Side-chain changes in an antibody Fv against a bacterial BspA family leucine-rich repeat surface protein

Target sequence: MKYKPQTKEELKKLVEDESIYLGDIDTSLITDMSILFYESLRKDFKGIEKWDTSNVKNMQNMFSNAVYFNHNIEKWNVSKVENMGAMFLRCLDFNQPLNDWNVSDVKDMSAMFALAESFNMPLNKWNTCNVFDMRAMFNMALNFN

Starting Fv: VH: QVQLQESGPGLVKPSETLSLTCTVSGFPVSRSNWHWVRQAPGKGLEWLGVIYRTGRTNYNTPFTSRLTISVDTSKNQFSLKLSSVTAADTAVYYCARDKGFALDHWGQGTLVTVSS VL: EIVLTQSPDFQSVTPKEKVTITCRASQSVLNFLHWYQQKPDQSPKLLIKHATTLESGIPSRFSGSGSGTDFTLTINSLEAEDAATYYCQQFLYMPPTFGQGTKLEIK

A model of the two together, with the target as the first chain:
């Protein structure tokens, strides 16, 4: 891996440079990935599936309004994440499996899939007993059953 | 300097189709989501619909059977067609840019009157 | 759909006064509440986005507060050019909706 950002700000600069392969970024030191791809115009997320998310606590708005985002992230370790609010808000095409995510530490899922018009994957394995905010979680997720 | 300018006929007969174009300057139409909003004389603002940069659209429920929003990237424009108009469709029509779920740039508006 | 109720509908104000306009949502819109100013015969102009963030180029006398269902737009020292109609708008739920407007006039 060619890059090892120590801060969210360093990571954000790397992901904004689309000449950098996302799989070359060692994310193991990062605890906050909130707003990382907020409003991103990026169409190609290849390599992001390799990210080490095991120390991440905050993913709030991580892909909010990233309208092209539809990459498989099923294998991410999200076991320490506490905030997933608006994580996929208005990800119009997003429809990837997430059912194997351990979300037991998450406290906020408000608007997580709001306006995610294509999302229709099962979430029946999710333990949401610690979530205190689910308001608008599936607002206008038009295909979700 | 992002600028939006509505254009089209100011007078439309009942039962006909209202057709408007928004010309975008200083920003590629392909790089944002775009809205139409209207305001009847002396009244508040009414959202009509959005076209996303993916080509998908959402229309306000009363208009789903009558409204079409489209983009012409070669002219850097997006447009609105509202079919089967009545006097209730008389309004100032605005085009607007979506940024972060807010409407940060608006056209100057164009009055469309529906009358025989 | 989400109903936004503004208060007051109309207020006659004196320059340099502090002015407060409220917006109440029929259910929580989180922080997806925006404020617009519309001067007579002009298009709306974005003032505040996401409840509290001042849009670039907007005077610092404007501020926003609140979250969830209750929101406030404040003009700390009113200027004569602030005479306008003010709208709140939510875009967490489809369709996006606007409040009915608050008209400010100079005494």
């Amino acid at each position: 891996m060619k890059y090892k950002p120590q801060t969210k700000e360093e990571l954000k600069k790397l992901v904004e440079d689309e000449s950098i392969y996302l799989g070359d970024i060692d994310t193991s030191l990062i605890t906050d990935m909130s707003i990382l791809f907020y409003e991103s115009l990026r169409k190609d997320f290849k390599g992001i599936e390799k990210w080490d998310t095991s120390n991440v606590k905050n993913m709030q708005n991580m892909f909010s309004n990233a309208v092209y985002f539809n990459h498989n992230i099923e294998k991410w370790n999200v076991s320490k994440v506490e905030n997933m609010g608006a994580m996929f808000l208005r990800c119009l095409d997003f429809n990837q499996p997430l059912n194997d995510w351990n979300v037991s530490d998450v406290k906020d899922m408000s608007a997580m899939f709001a306006l995610a018009e294509s999302f229709n994957m099962p979430l029946n394995k999710w333990n949401t007993c610690n979530v205190f905010d689910m308001r608008a979680m599936f607002n206008m997720a038009l295909n979700f059953n | 300097q992002v600028q939006l300018q509505e254009s089209g006929p100011g007078l439309v007969k009942p039962s006909e189709t209202l057709s408007l174009t928004c010309t975008v300057s200083g920003f590629p139409v392909s790089r944002s989501n775009w809205h139409w909003v209207r305001q009847a004389p002396g009244k508040g603002l009414e959202w009509l619909g959005v076209i996303y940069r993916t080509g998908r659209t959402n229309y306000n429920t009363p208009f789903t059977s009558r409204l079409t929003i489209s983009v012409d990237t070669s002219k850097n424009q997006f447009s609105l067609k509202l079919s089967s108009v009545t006097a209730a469709d008389t309004a100032v029509y605005y085009c607007a840019r979506d940024k972060g779920f807010a409407l940060d740039h608006w056209g100057q508006g164009t009055l469309v009157t529906v009358s025989s | 759909e989400i109903v936004l109720t503004q208060s007051p509908d109309f207020q006659s104000v004196t320059p340099k006064e502090k002015v407060t306009i409220t917006c109440r949502a029929s259910q929580s819109v989180l922080n997806f509440l925006h404020w617009y100013q519309q001067k007579p015969d002009q298009s709306p102009k974005l003032l505040i986005k996401h409840a509290t963030t001042l849009e670039s180029g907007i005077p610092s006398r404007f501020s926003g507060s609140g979250s969830g269902t209750d929101f406030t737009l404040t003009i700390n020292s009113l200027e004569a050019e602030d005479a306008a109609t003010y709208y709140c708008q939510q875009f967490l739920y489809m369709p996006p909706t606007f409040g009915q407007g608050t008209k400010l006039e100079i005494k």

The site lies in loops of this BspA family protein. It mixes hydrophobic and aromatic residues (L41, V67, Y68, L89, L92) with charged ones (E39, R90, D93, E117, R135). Target residues carry no prefix, while the antibody's heavy and light chains are marked H: and L:. Numbering is sequential along each chain.

Each mutant is made from the best design so far, called the parent, and compared with it. Every structure here, like every gain, loss or tie in binding, is computed rather than measured.

The first mutant is H:R31K + H:K99G. H:R31 in CDR-H1 rests against L41, and H:K99 in CDR-H3 only grazes E39. Following these changes, the target is predicted to be bound less well than by the parent, which stays. The mutant has no reliable modeled pose, so contacts cannot explain the loss, and neither change can be blamed alone.

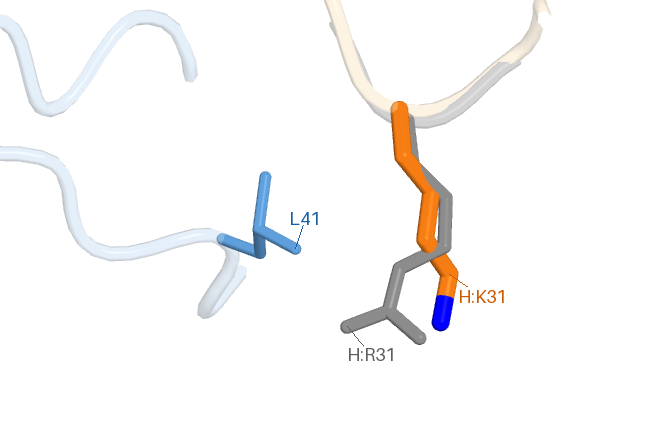
H:R31K beside L41, with the old side chain in gray, the new one in orange and the target residue in blue. Only one of the repeated predictions is pictured each time, with dashes for its possible hydrogen bonds; some don't hold up in repeat predictions, and the text doesn't count them.

In CDR-H2, the ring of H:Y52 lies against R90 and L92. What is modeled in this case is H:Y52M, and it appears to impair binding severely. The mutant cannot be placed on the target with confidence and is dropped. A flexible methionine may be a poor substitute for a flat ring that supports both an arginine and a leucine.

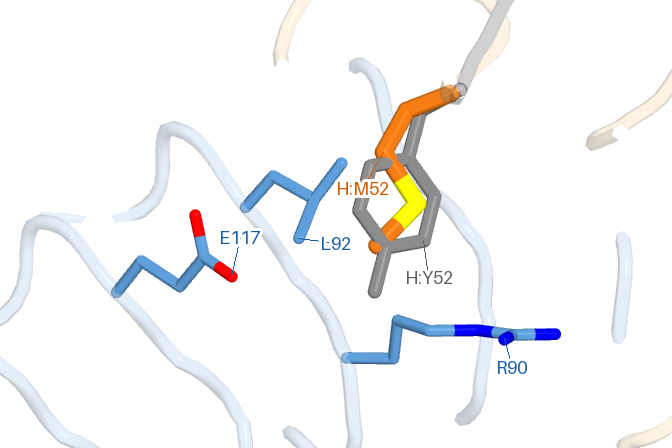
H:Y52M laid onto the parent's pose, with R90, L92 and E117.

H:N58L replaces a CDR-H2 asparagine that hydrogen-bonds to E117. With this change in place, predicted binding falls sharply, and the parent is kept. No trustworthy pose emerges, but leucine's side chain cannot donate a hydrogen bond, so it probably deprives the carboxylate of a polar partner.

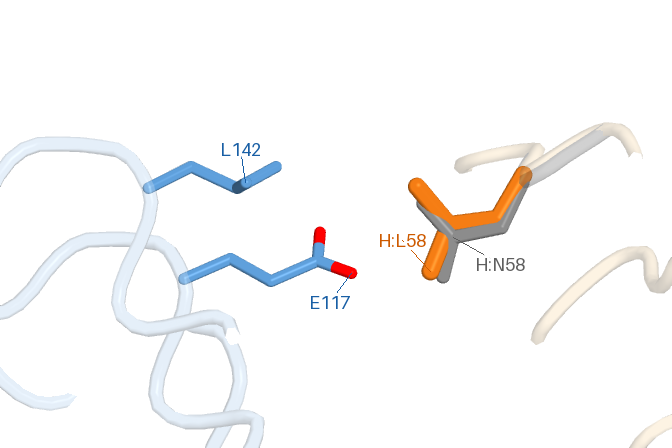
H:N58L laid onto the parent's pose, with E117 and L142.

H:G100S adds a side chain to a CDR-H3 glycine whose backbone hydrogen-bonds to E39. When it is introduced into the parent, predicted binding improves greatly, and this mutant becomes the parent. Serine keeps the backbone bond, and its hydroxyl forms hydrogen bonds to Y38 and E39. Elsewhere, H:R56 now leans on E117. Serine seems small enough to fit where glycine sat while reaching polar groups close by.

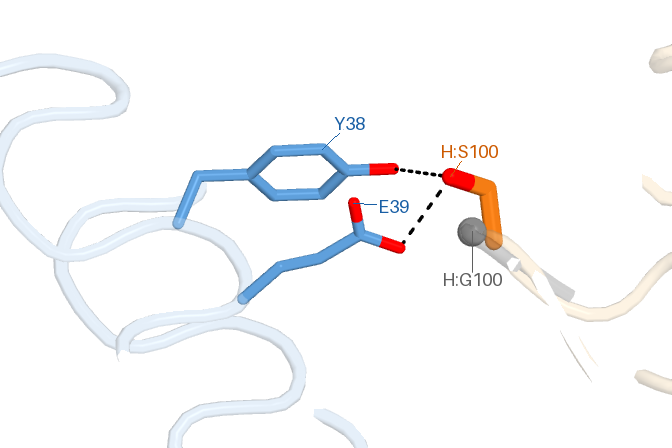
H:G100S with Y38 and E39.

H:N58D returns to the asparagine that bonds to E117. Following this change, the target is expected to be bound far more weakly than by the parent, so asparagine stays. Although L:Y93 gains a contact with A136, the aspartate sets a negative charge beside E117. Aspartate has nearly the shape of asparagine, which points to repulsion and the missing hydrogen-bond donor as the causes. The lack of a donor would also account for the leucine result.

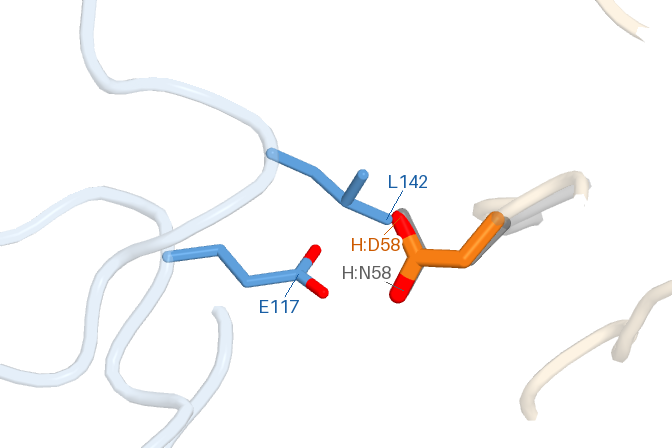
H:N58D with E117 and L142.

H:N33 in CDR-H1 makes only faint contact with N65 and R90, while H:D98 in CDR-H3 forms a salt bridge with R90. The mutant modeled here is H:N33H + H:D98E, and it appears to enhance binding greatly. Both changes pass into the parent. Histidine settles against V67 and glutamate keeps the salt bridge, though H:R56 loses its packing against E117. The ring may fill spare room, and the longer acid may meet R90 more comfortably, but their contributions cannot be separated.

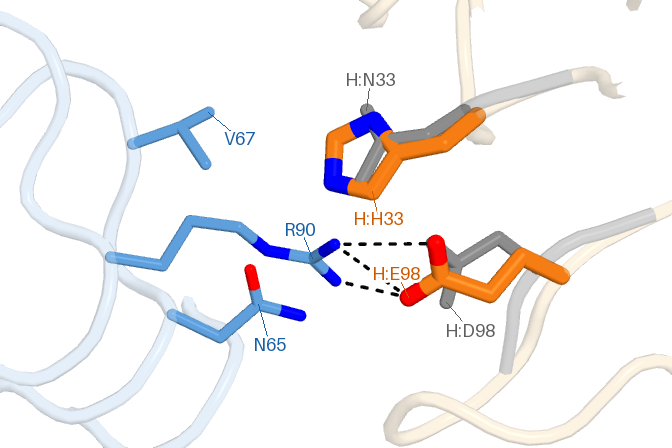
H:N33H + H:D98E with N65, V67 and R90.

H:R53A shortens a CDR-H2 arginine. In the parent, its side chain hydrogen-bonds to the backbones of S40 and N65 and lies against L41 and V67, while its own backbone bonds to Y68. With alanine in place, predicted binding rises, and the change is carried forward. Only the backbone bond to Y68 remains, so the contacts do not explain the gain. Perhaps immobilizing a long, charged side chain and stripping away its water costs more than its contacts return.

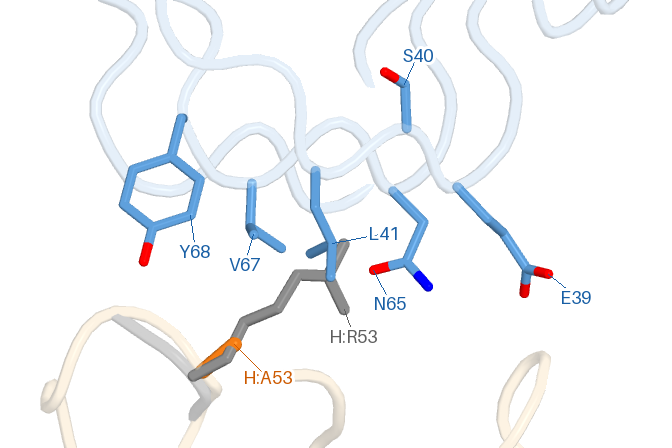
H:R53A with E39, S40, L41, N65, V67 and Y68.

H:E98W + H:F101W puts two tryptophans into CDR-H3. H:E98 pairs with R90, and H:F101 sits against N65, L89, R90 and L115. When the pair is introduced, computed binding declines steeply, and the parent stands. H:W98 touches N65, but the salt bridge is gone. H:W101 hydrogen-bonds to Y38 and contacts Y38, L89 and R90, and L:F91 also comes against R90. These contacts may fail to repay the lost charge pair, or the bulky rings may crowd the loop. Neither change is tested alone.

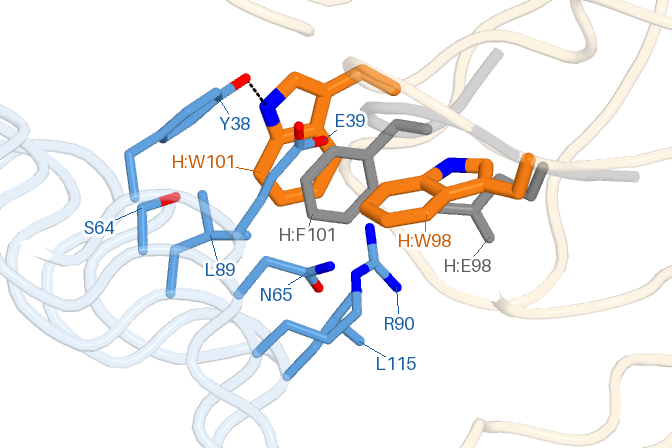
H:E98W + H:F101W with nearby target residues, including Y38, N65, L89, R90 and L115.

H:H33E + H:A53R replaces the histidine resting on V67 and restores arginine where alanine bonds to Y68 through its backbone. Following these changes, the target is predicted to be bound less well, and neither is kept. H:E33 forms a salt bridge with R90, and H:R53 lies against L41, V67 and Y68, but H:S100 loses its backbone bond to E39. The decline fits the earlier preference for alanine at H:53, although losing the histidine may matter too. An extra salt bridge does not guarantee a better design.

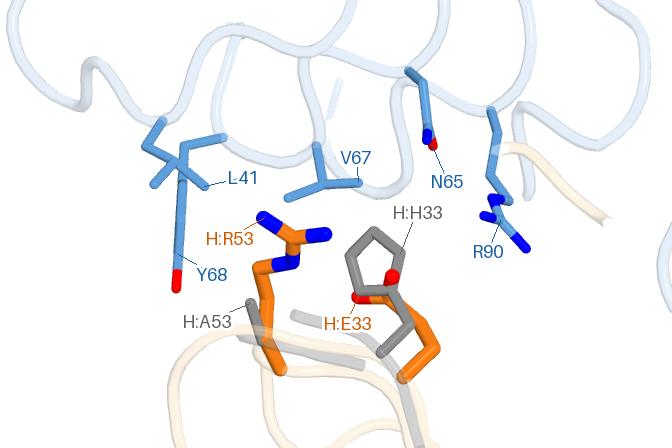
H:H33E + H:A53R with L41, N65, V67, Y68 and R90.

In CDR-L3, L:F91 just brushes R90 and L115. What is modeled here is L:F91I, and it appears to leave binding essentially unaffected. The parent keeps phenylalanine. Isoleucine makes the same marginal contacts, and L:L30 picks up a contact with S110. The ring probably contributes little that another hydrophobic side chain cannot supply.

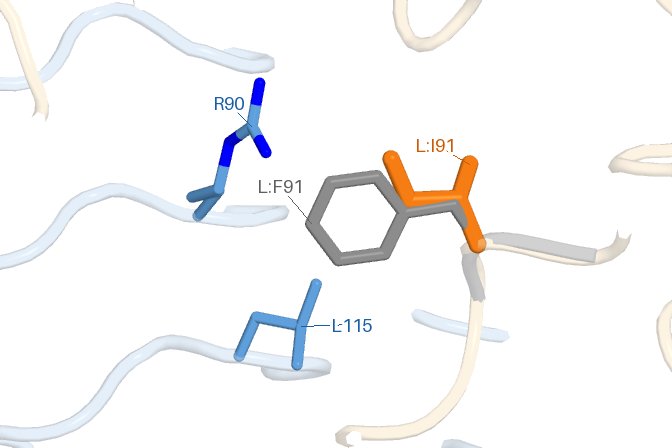
L:F91I with R90 and L115.

L:L92F enlarges the neighboring leucine, which sits against A136 and hydrogen-bonds to N139 through its backbone. With phenylalanine in place, predicted binding falls, so leucine stays. The backbone bond survives, the ring reaches A111, A114, A136 and N139, and H:S100 makes a bond to Y38 that the current parent lacks. However, L:S28 in CDR-L1 loses its hydrogen bond to R135. The larger ring may shift the light chain at a cost that outweighs its wider contact.

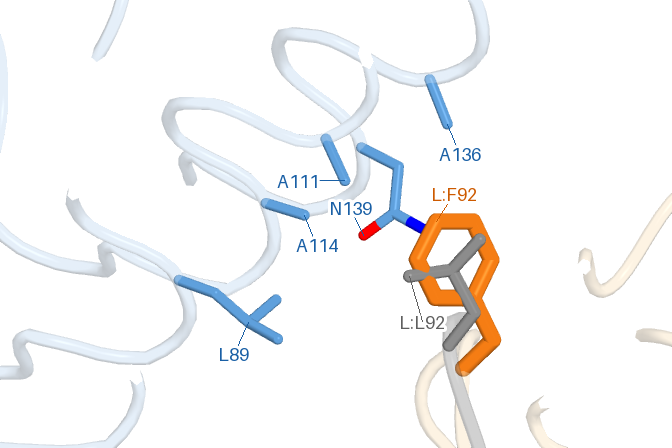
L:L92F with L89, A111, A114, A136 and N139.

H:V29I alters a CDR-H1 valine that has no lasting contact with the target. When it is introduced into the parent, modeled binding holds about steady, and valine is retained. Isoleucine also stays clear of the target, so the loop presumably absorbs the extra carbon without disturbing the interface.

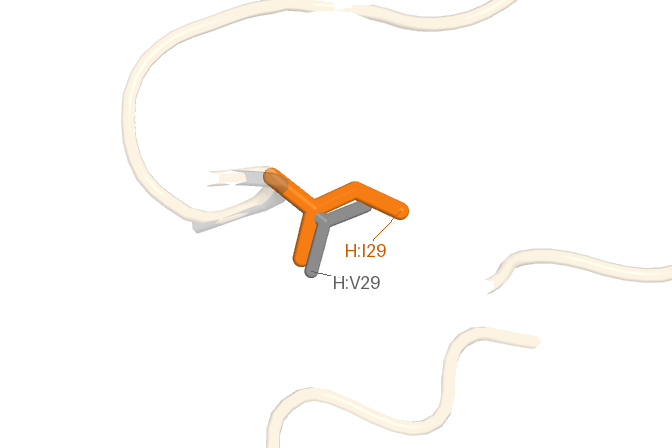
H:V29I, with no target residue near enough to be drawn.

H:R31D reverses the charge of the CDR-H1 residue that rests on L41. Following this change, the target is expected to be bound about as well as by the parent, which is kept. Aspartate also touches L41, suggesting that this contact depends little on charge. That tolerance hints that H:K99G drove the first mutant's loss, though lysine at H:31 is never tested alone.

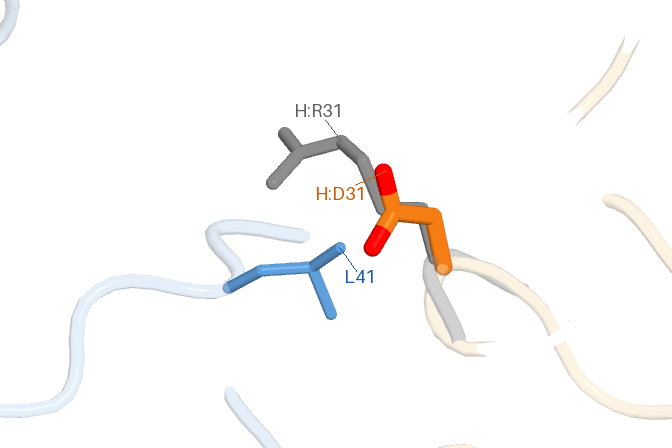
H:R31D with L41.

H:R56 in CDR-H2 forms salt bridges with D93 and E117, hydrogen-bonds to S118 and the backbone of L92, and lies along L92. H:E98 pairs with R90. The mutant modeled in this case is H:R56F + H:E98Y, and it appears to impair binding severely. It yields no dependable pose and is dropped. Neutral rings cannot replace the salt bridges at either position, a likely reason for the loss, though each change's share is unknown.

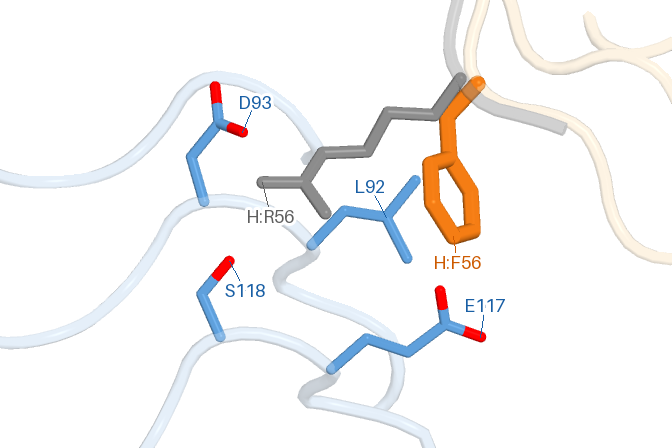
H:R56F with L92, D93, E117 and S118.

The best design carries H:N33H + H:R53A + H:D98E + H:G100S. It is predicted to bind far better than the starting Fv, and its interface is modeled with confidence.

Final Fv: VH: QVQLQESGPGLVKPSETLSLTCTVSGFPVSRSHWHWVRQAPGKGLEWLGVIYATGRTNYNTPFTSRLTISVDTSKNQFSLKLSSVTAADTAVYYCAREKSFALDHWGQGTLVTVSS VL: EIVLTQSPDFQSVTPKEKVTITCRASQSVLNFLHWYQQKPDQSPKLLIKHATTLESGIPSRFSGSGSGTDFTLTINSLEAEDAATYYCQQFLYMPPTFGQGTKLEIK

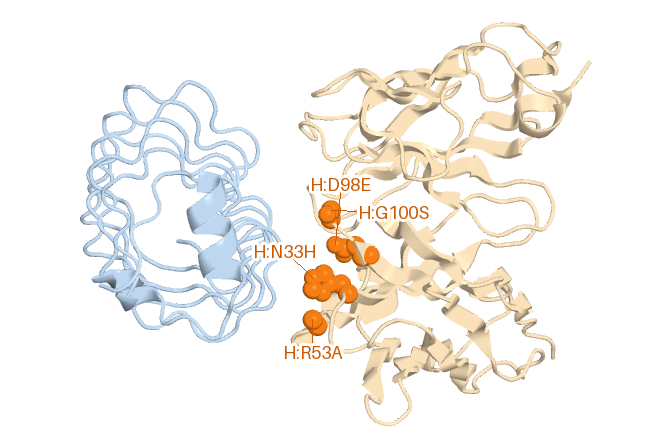
The whole final complex, with the target in pale blue, the Fv in pale orange and the side chains that differ from the start as orange spheres.

Against this target, the predictions favor a heavy chain that gives the site's charged residues matching partners. Around R90, that means an acid at H:98 and the rings of H:Y52 and H:F101, which also cover neighboring leucines. At D93 and E117, it means arginine at H:56 and a hydrogen-bond donor such as asparagine at H:58. Beside E39, a small hydroxyl at H:100 is favored, and the final model keeps its bonds to E39 though not the one to Y68. Near V67 and Y68, the predictions prefer alanine to arginine at H:53, and they favor histidine at H:33 in combination with glutamate at H:98.

On the light chain, the predictions favor keeping leucine at L:92, with the hydrogen bonds to N139 and R135 intact. H:V29I, H:R31D and L:F91I are tolerated but bring no clear computed gain. The predictions weigh against a hydrophobic or acidic residue at H:58, methionine in place of the ring at H:52, extra bulk at L:92, and combinations that trade salt bridges for aromatic side chains.